The binder covered a surface made largely of loops, with aromatic side chains and prolines beside serines and charged residues. This surface belonged to a bacterial CENP-V/GFA domain-containing protein, and the 69-residue minibinder met it with its second and third helices.

Target: MTTSPCNSAALEGGCQCRAVRFRLPAPPLLTVLCHCRSCRRAHSAPAVAWALYAQGDVEFSGEAPQVYESSPGARRSFCPRCGSRIGFEADYIPGLIDIAIGSLDEPARLPPQMHIWDEERLPWLQLADELPRHAAFPPMA

Starting binder: GQRAIIDRIRELVEEAKRDPERRRELVHEIYRLLHALMEVAEEEPDSPENKREVRRLYAEHEELVKSLQ

Here is the predicted structure of the unmutated complex.
């Protein structure tokens, strides 16, 4: 017997205007709070929380996100109607996609597990958590 | 700049090809530098030569990652 019904257990989210929607039936591979300046500029925010998925584990519906190639091989997706930032993909992480945790309907269900690019964190951003802090990215296991 | 990071990645790629015992460690460092390269590329004028080199480095990194599987 499964402990979780299919649709009631899956995370869902989308853009502010609801034209772009997605479903996340499987858990993410990793969740992070990223302090890098690329993420800060792309979202006009002090940091961005991401959940990393295999591309096949993200089920988009509604309108397709629009894509901006921010540098060679790096793509940031957003809603073409309202501008909400949804995803990030890069050729140096092939087959994977980051989903902005702030775009979930229930973002509290996916807390970040660590800080990445903490060496670029703004000095006035003071966070009281005890999560691992990596200057760049943690070593592979 | 981009050139310095590109040159460093190339050095690590060649080292990783020669040294299977260090390959997993070197692939991790290459990954870190590829992210740094992404940031610098967003901030510098477009360079077709650098863009082509970056795409070549992505392909070589992917081959190294596959060799660890």
């Amino acid at each position: 017997m499964t402990t979780s019904p299919c649709n009631s257990a899956a995370l869902e989210g989308g853009c502010q205007c609801r034209a772009v929607r997605f479903r996340l039936p499987a858990p993410p591979l990793l969740t992070v709070l990223c302090h890098c300046r690329s993420c800060r500029r792309a979202h006009s925010a002090p940091a961005v929380a991401w959940a990393l998925y295999a591309q096949g584990d993200v089920e988009f519906s509604g309108e397709a996100p629009q894509v901006y190639e921010s540098s060679p091989g790096a793509r940031r997706s957003f809603c073409p109607r309202c501008g909400s930032r949804i995803g990030f993909e890069a050729d140096y992480i092939p087959g994977l996609i980051d989903i902005a945790i702030g775009s979930l309907d229930e973002p509290a269900r996916l807390p970040p597990q660590m800080h990445i690019w903490d060496e670029e964190r703004l000095p006035w951003l003071q966070l009281a958590d005890e999560l691992p802090r990596h200057a760049a990215f943690p070593p592979m296991a | 700049g981009q050139r310095a990071i590109i040159d460093r990645i190339r050095e690590l790629v060649e080292e990783a090809k020669r040294d299977p015992e260090r390959r997993r460690e070197l692939v991790h460092e290459i990954y870190r530098l590829l992210h740094a390269l992404m940031e610098v590329a967003e901030e510098e004028p477009d360079s077709p030569e650098n863009k082509r080199e970056v795409r070549r480095l992505y392909a070589e990194h992917e081959e190294l990652v596959k060799s660890l599987q």

All structures and outcomes here came from computational predictions of the interface, not from measurement. Each trial edited the parent, meaning the best binder up to that point.

## Trial 1: Tyr58Arg

Tyr58, on the binder's third helix, lay against target Pro72, Asp91 and Tyr92 and hydrogen-bonded to the Pro72 backbone. The Tyr58Arg mutant looked like a large step backward in the predictions and was dropped. It could not be placed reliably on the target, perhaps because a flexible, charged chain substituted poorly for a flat ring.

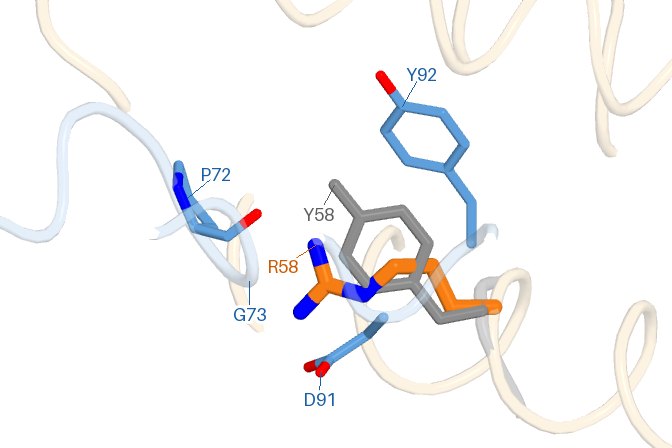
Tyr58Arg overlaid on the parent's pose, with the old side chain gray, the new one orange, and target Pro72, Gly73, Asp91 and Tyr92 blue. Dashes in these pictures mark polar contacts in a single prediction; the text counts only contacts that most of the models share.

## Trial 2: Ala36Arg

Binder Ala36, on the second helix, made no consistent target contact. Following Ala36Arg, the target was predicted to be bound better, and the edit was kept. Arginine reached target Trp117 and formed a salt bridge with Glu119, so its length and charge probably both suited the site. Binder His35 also gained a hydrogen bond to target Tyr92, while binder Glu39 lost one to the target's Arg37 backbone.

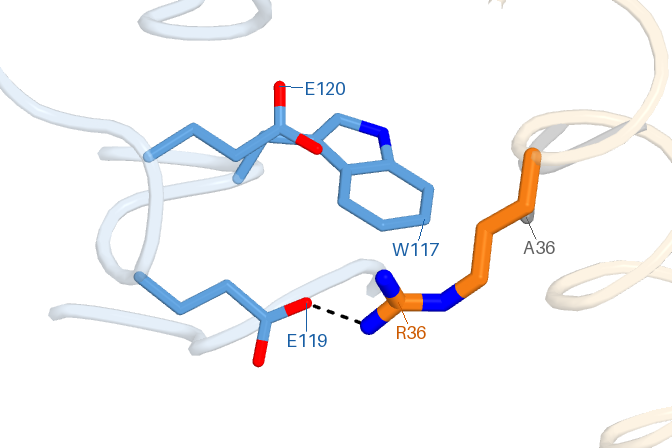
Ala36Arg with target Trp117, Glu119 and Glu120.

## Trial 3: Glu42Asn

Further along that helix, Glu42 hydrogen-bonded to target Ser38 and Ser70. The Glu42Asn variant was predicted to bind far worse and was discarded. No trustworthy bound arrangement emerged. Shorter and uncharged, asparagine may have been unable to bridge the serines.

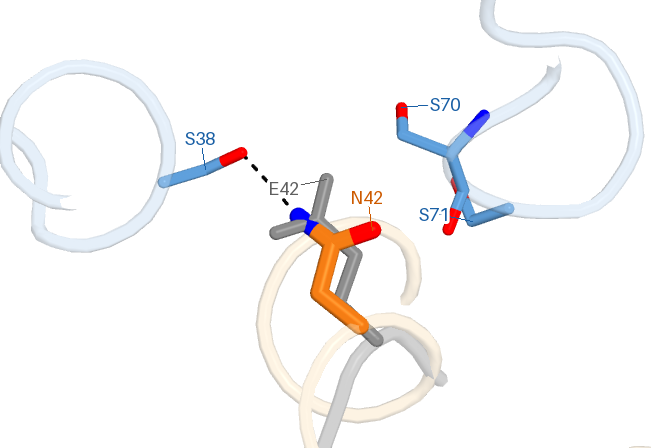
Glu42Asn with target Ser38, Ser70 and Ser71.

## Trial 4: Leu34Gly

Leu34, on the binder's second helix, rested on target Tyr92. Against the parent, the Leu34Gly variant won by a wide margin on predicted affinity and replaced it.

Glycine hardly reached Tyr92, and binder His35 and Met38 lost, respectively, a hydrogen bond and packing with it. On the third helix, however, His61 now lay against that tyrosine and hydrogen-bonded to its backbone, while Val65 met target Pro94. Glycine usually destabilizes helices, but removing the side chain probably let the neighbouring helix settle closer.

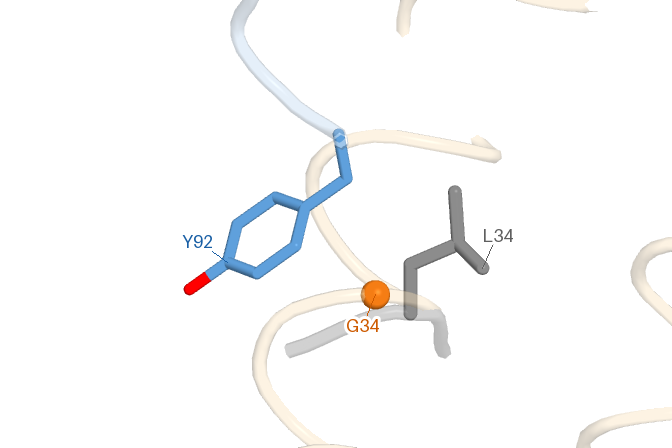
Leu34Gly with target Tyr92.

## Trial 5: Tyr31Met, Arg32Asn and Asp46Val

On the binder's second helix, Tyr31 touched target Tyr92 and Ile93, and Arg32 hydrogen-bonded to the target's Phe137 backbone. Asp46, in a binder loop, had no lasting contact. For predicted binding, the combined edits were beneficial, and all were carried forward.

Met31 nestled among target Ile93, Phe137 and Met140. Asn32 kept the backbone bond and added packing on Phe137, and Val46 reached target Pro72. Binder His28 also gained a bond to the Phe137 backbone. Better nonpolar packing was a plausible cause, although no single edit could be credited.

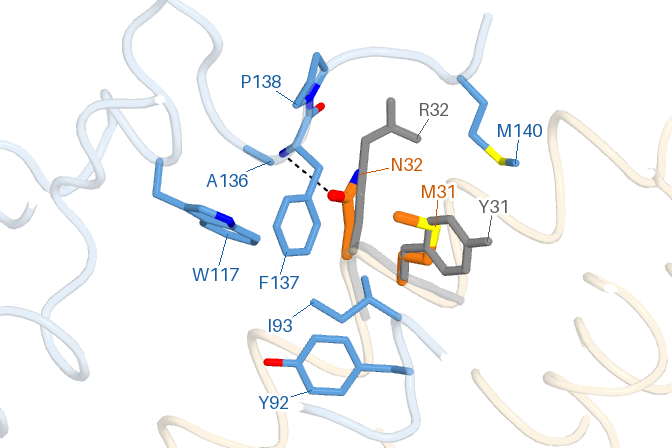
Tyr31Met and Arg32Asn with target residues including Tyr92, Ile93, Phe137 and Met140.

## Trial 6: His28Met, His35Trp and Tyr58Val

Binder His28 hydrogen-bonded to the target backbone at Phe137 and Pro138. Binder His35 sat among target Cys36, Tyr92, Trp117 and Phe137, bonding to Tyr92, and binder Tyr58 touched target Asp91 and Tyr92. With all three replaced, the modelled hold was far looser, so the parent stayed.

Met28 lacked the backbone bonds, Trp35 traded Tyr92 for target Phe88, and Val58 kept its neighbours. Binder His61 also lost its bond to Tyr92. Disruption around that tyrosine may have mattered, but the edits' effects could not be separated.

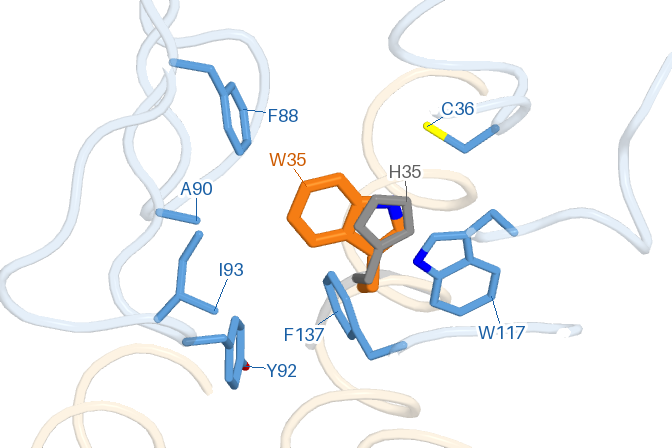
His35Trp with target residues including Cys36, Phe88, Tyr92, Trp117 and Phe137.

## Trial 7: Leu68Val

Leu68, at the end of the binder's third helix, only grazed target Met140. Honestly, the Leu68Val mutant looked like a wash in the predictions, and it was not kept. Valine was equally peripheral, which probably explained the tie.

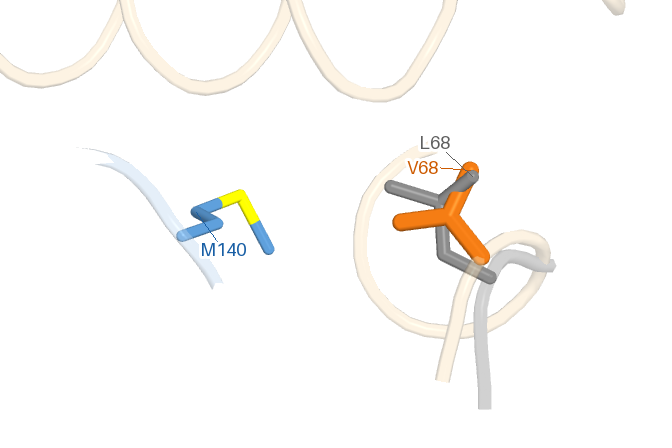
Leu68Val with target Met140.

## Trial 8: Gly34Met

Binder Gly34 scarcely contacted target Tyr92. Following Gly34Met, the target was expected to be bound worse, so glycine stayed. Methionine pressed on Tyr92, and binder Met38 and Tyr58 gained contacts, but binder Met31 lost target Ile93. The added bulk apparently disturbed the surrounding fit despite the new contacts.

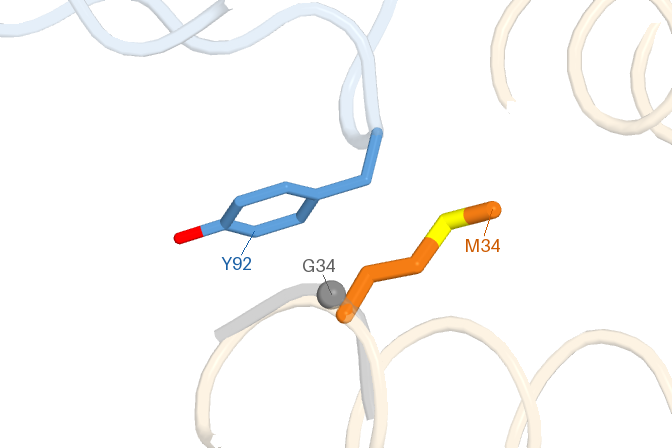
Gly34Met with target Tyr92.

## Trial 9: His28Trp, Gly34Tyr and Tyr58Ile

In the parent, His28 lay along target residues 137 to 140, Gly34 brushed target Tyr92, and Tyr58 covered target Asp91 and Tyr92. The triple variant bound worse in the model and was set aside.

Trp28 preserved histidine's contacts and Tyr34 leaned on Tyr92, but Ile58 and binder His35 no longer packed there. Crowding at position 34, the missing ring at 58, or both could have been responsible.

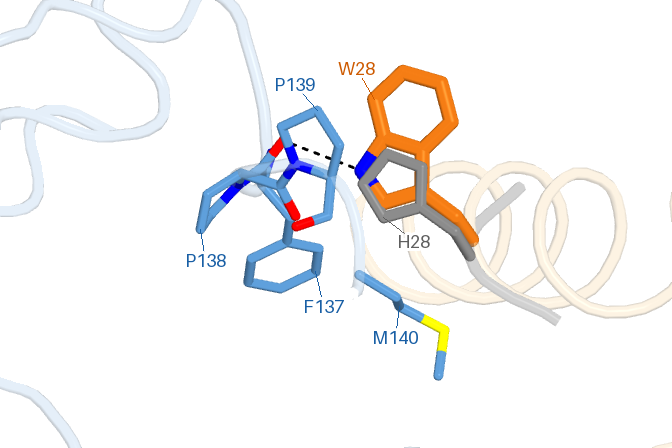
His28Trp with target Phe137, Pro138, Pro139 and Met140.

## Trial 10: His28Val

Besides its backbone bonds, binder His28 touched target Pro138, Pro139 and Met140. Against the parent, the His28Val variant tied on computed affinity and was not adopted. Valine retained only the Met140 contact, suggesting that histidine's hydrogen bonds brought little net benefit. Such bonds often merely replace bonds to water.

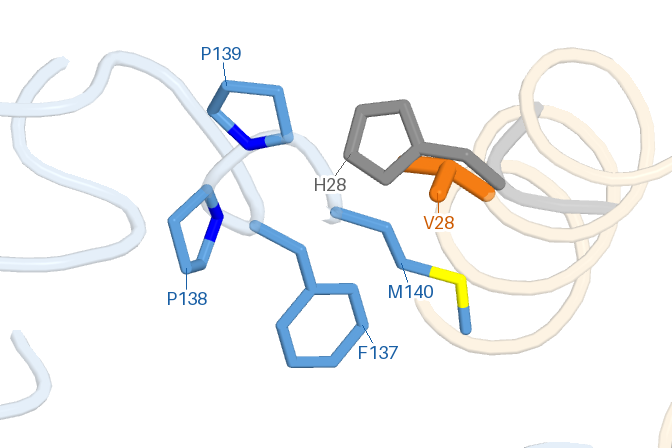
His28Val with target Phe137, Pro138, Pro139 and Met140.

## Trial 11: Asn32Gln

Binder Asn32 touched target Phe137 and bonded to its backbone. For predicted binding, Asn32Gln was inconsequential, and the parent stood. The longer amide made the same contacts, probably explaining the tie, although binder His28 lost its own bond to Phe137.

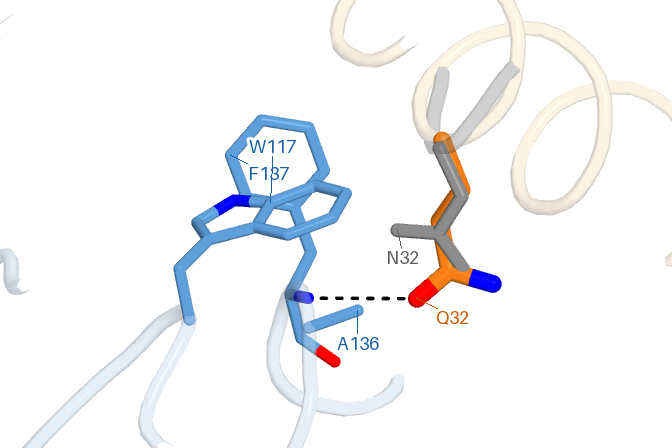
Asn32Gln with target Trp117, Ala136 and Phe137.

## Trial 12: Met38His, Glu42Thr and Arg55Tyr

Binder Met38 touched target Ser38, Ala74 and Phe88, while binder Glu42 bonded to target Ser38 and Ser70. On the third helix, Arg55 paired with target Glu69 and lay on Pro72. The edits left the modelled hold neither tighter nor looser and were not retained.

Thr42 touched Ser70 without glutamate's hydrogen bonds, but His38 bonded to target Ser38 and Ser71. Tyr55 hydrogen-bonded to Glu69 and still covered Pro72. The new bonds may have offset those lost.

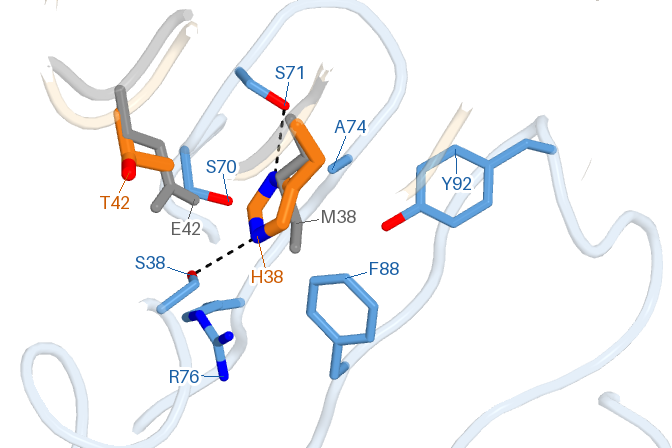
Met38His and Glu42Thr with target residues including Ser38, Ser70, Ser71 and Phe88.

## Trial 13: Gly34Ile

Binder Gly34 still made only glancing contact with target Tyr92. The Gly34Ile mutant looked like a big step backward in predicted binding and was dropped. Isoleucine met Tyr92, but binder His35 and Tyr58 stopped packing on it, and binder Met31 lost target Ile93. The branched side chain probably wedged these neighbours away.

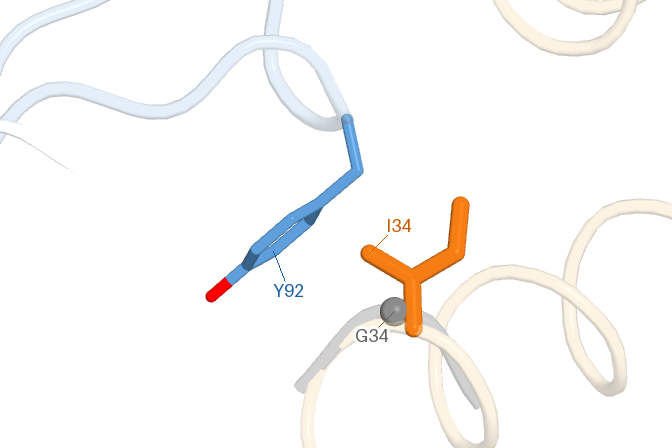
Gly34Ile with target Tyr92.

## Trial 14: Arg36Met

Binder Arg36 lay on target Trp117 and paired with Glu119. Following Arg36Met, the target was predicted to be bound about as well, and arginine stayed. Methionine kept the packing without the salt bridge, so reaching Trp117 probably mattered more than charge.

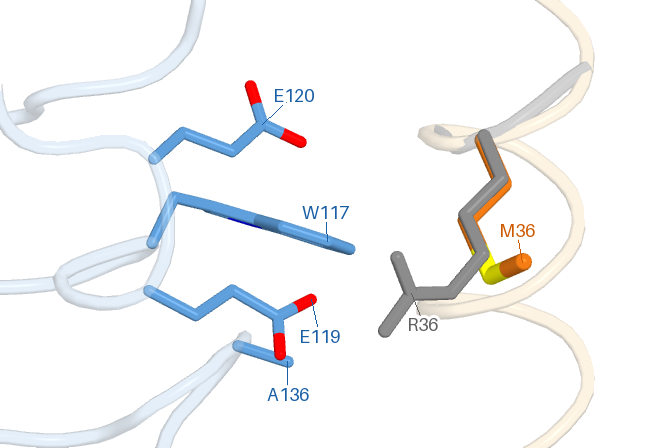
Arg36Met with target Trp117, Glu119, Glu120 and Ala136.

## Trial 15: Glu42Arg, Lys51Arg and Glu62Asp

Binder Glu42 bridged the target serines, while Lys51 and Glu62, on the third helix, touched target Pro72 and Pro94 respectively. The combined variant was computed to bind worse and was discarded.

Arg51 and Asp62 kept those proline contacts, and Arg51 added a salt bridge to target Glu69. Arg42, however, left the serines and lay against target Arg41, and binder Glu43 lost its salt bridge to target Arg37. Lost bonds and like-charge repulsion were plausible causes, though no edit was tested alone.

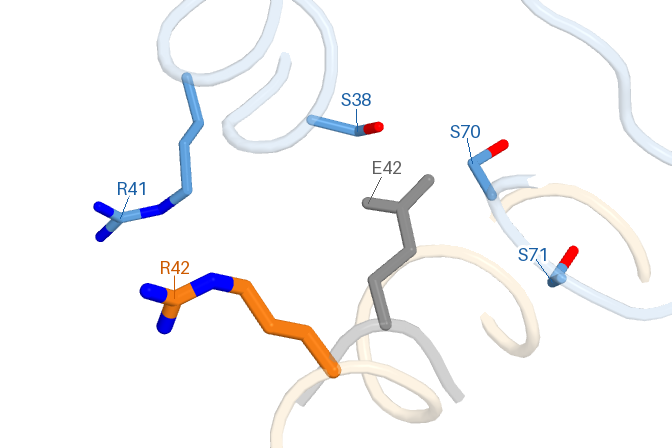
Glu42Arg with target Ser38, Arg41, Ser70 and Ser71.

## Trial 16: Glu62Trp

Binder Glu62 rested against target Pro94. Against the parent, the Glu62Trp variant tied on predicted affinity and was not kept. Tryptophan touched the same proline, as binder His61 now did too, and binder Met38 reached target Tyr92. The extra packing apparently added little.

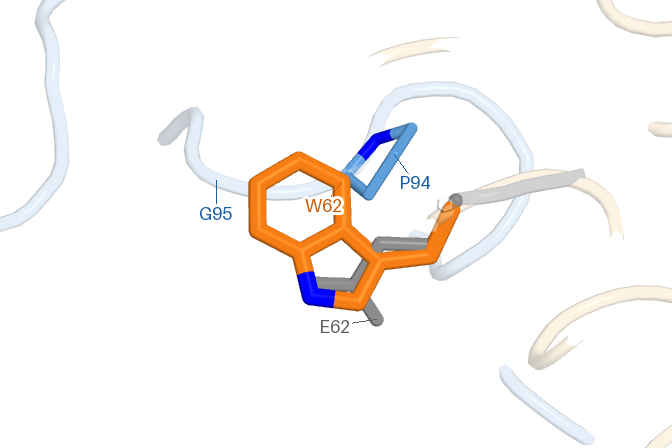
Glu62Trp with target Pro94 and Gly95.

## The overall ranking

The best design came from trial 5 and carried Tyr31Met, Arg32Asn, Leu34Gly, Ala36Arg and Asp46Val. Its modelled interface was confident, and its predicted binding was far better than the starting binder's.

Final binder: GQRAIIDRIRELVEEAKRDPERRRELVHEIMNLGHRLMEVAEEEPVSPENKREVRRLYAEHEELVKSLQ

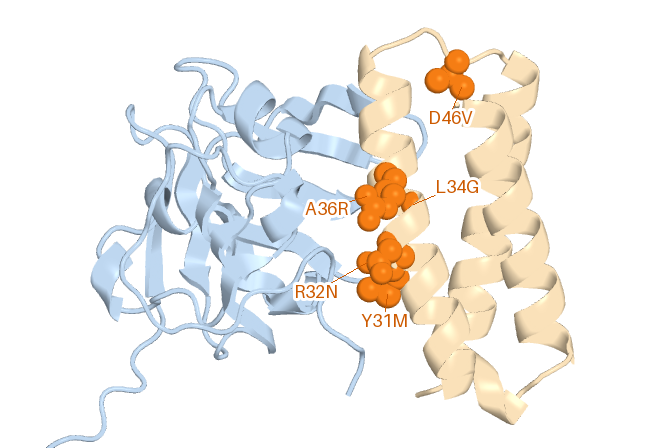
The final complex, with the target pale blue, the binder pale orange, and side chains that differ from the start as orange spheres.

## What the target wanted

The predictions favored close packing around target Tyr92, with glycine at binder position 34 apparently leaving room for the rings of His35, Tyr58 and His61. They also favored a long side chain at 36 to reach target Trp117, and glutamate at 42 to bond with the target serines. Binder Met31, Asn32 and Val46 were favored as a group, while positions 28, 62 and 68 tolerated the single edits tried.

The choices to avoid were bulk at 34, arginine at 58 and asparagine at 42. Tryptophan at 35, arginine at 42 and small branched residues at 58 were also suspect, though they appeared only in combinations predicted to bind worse.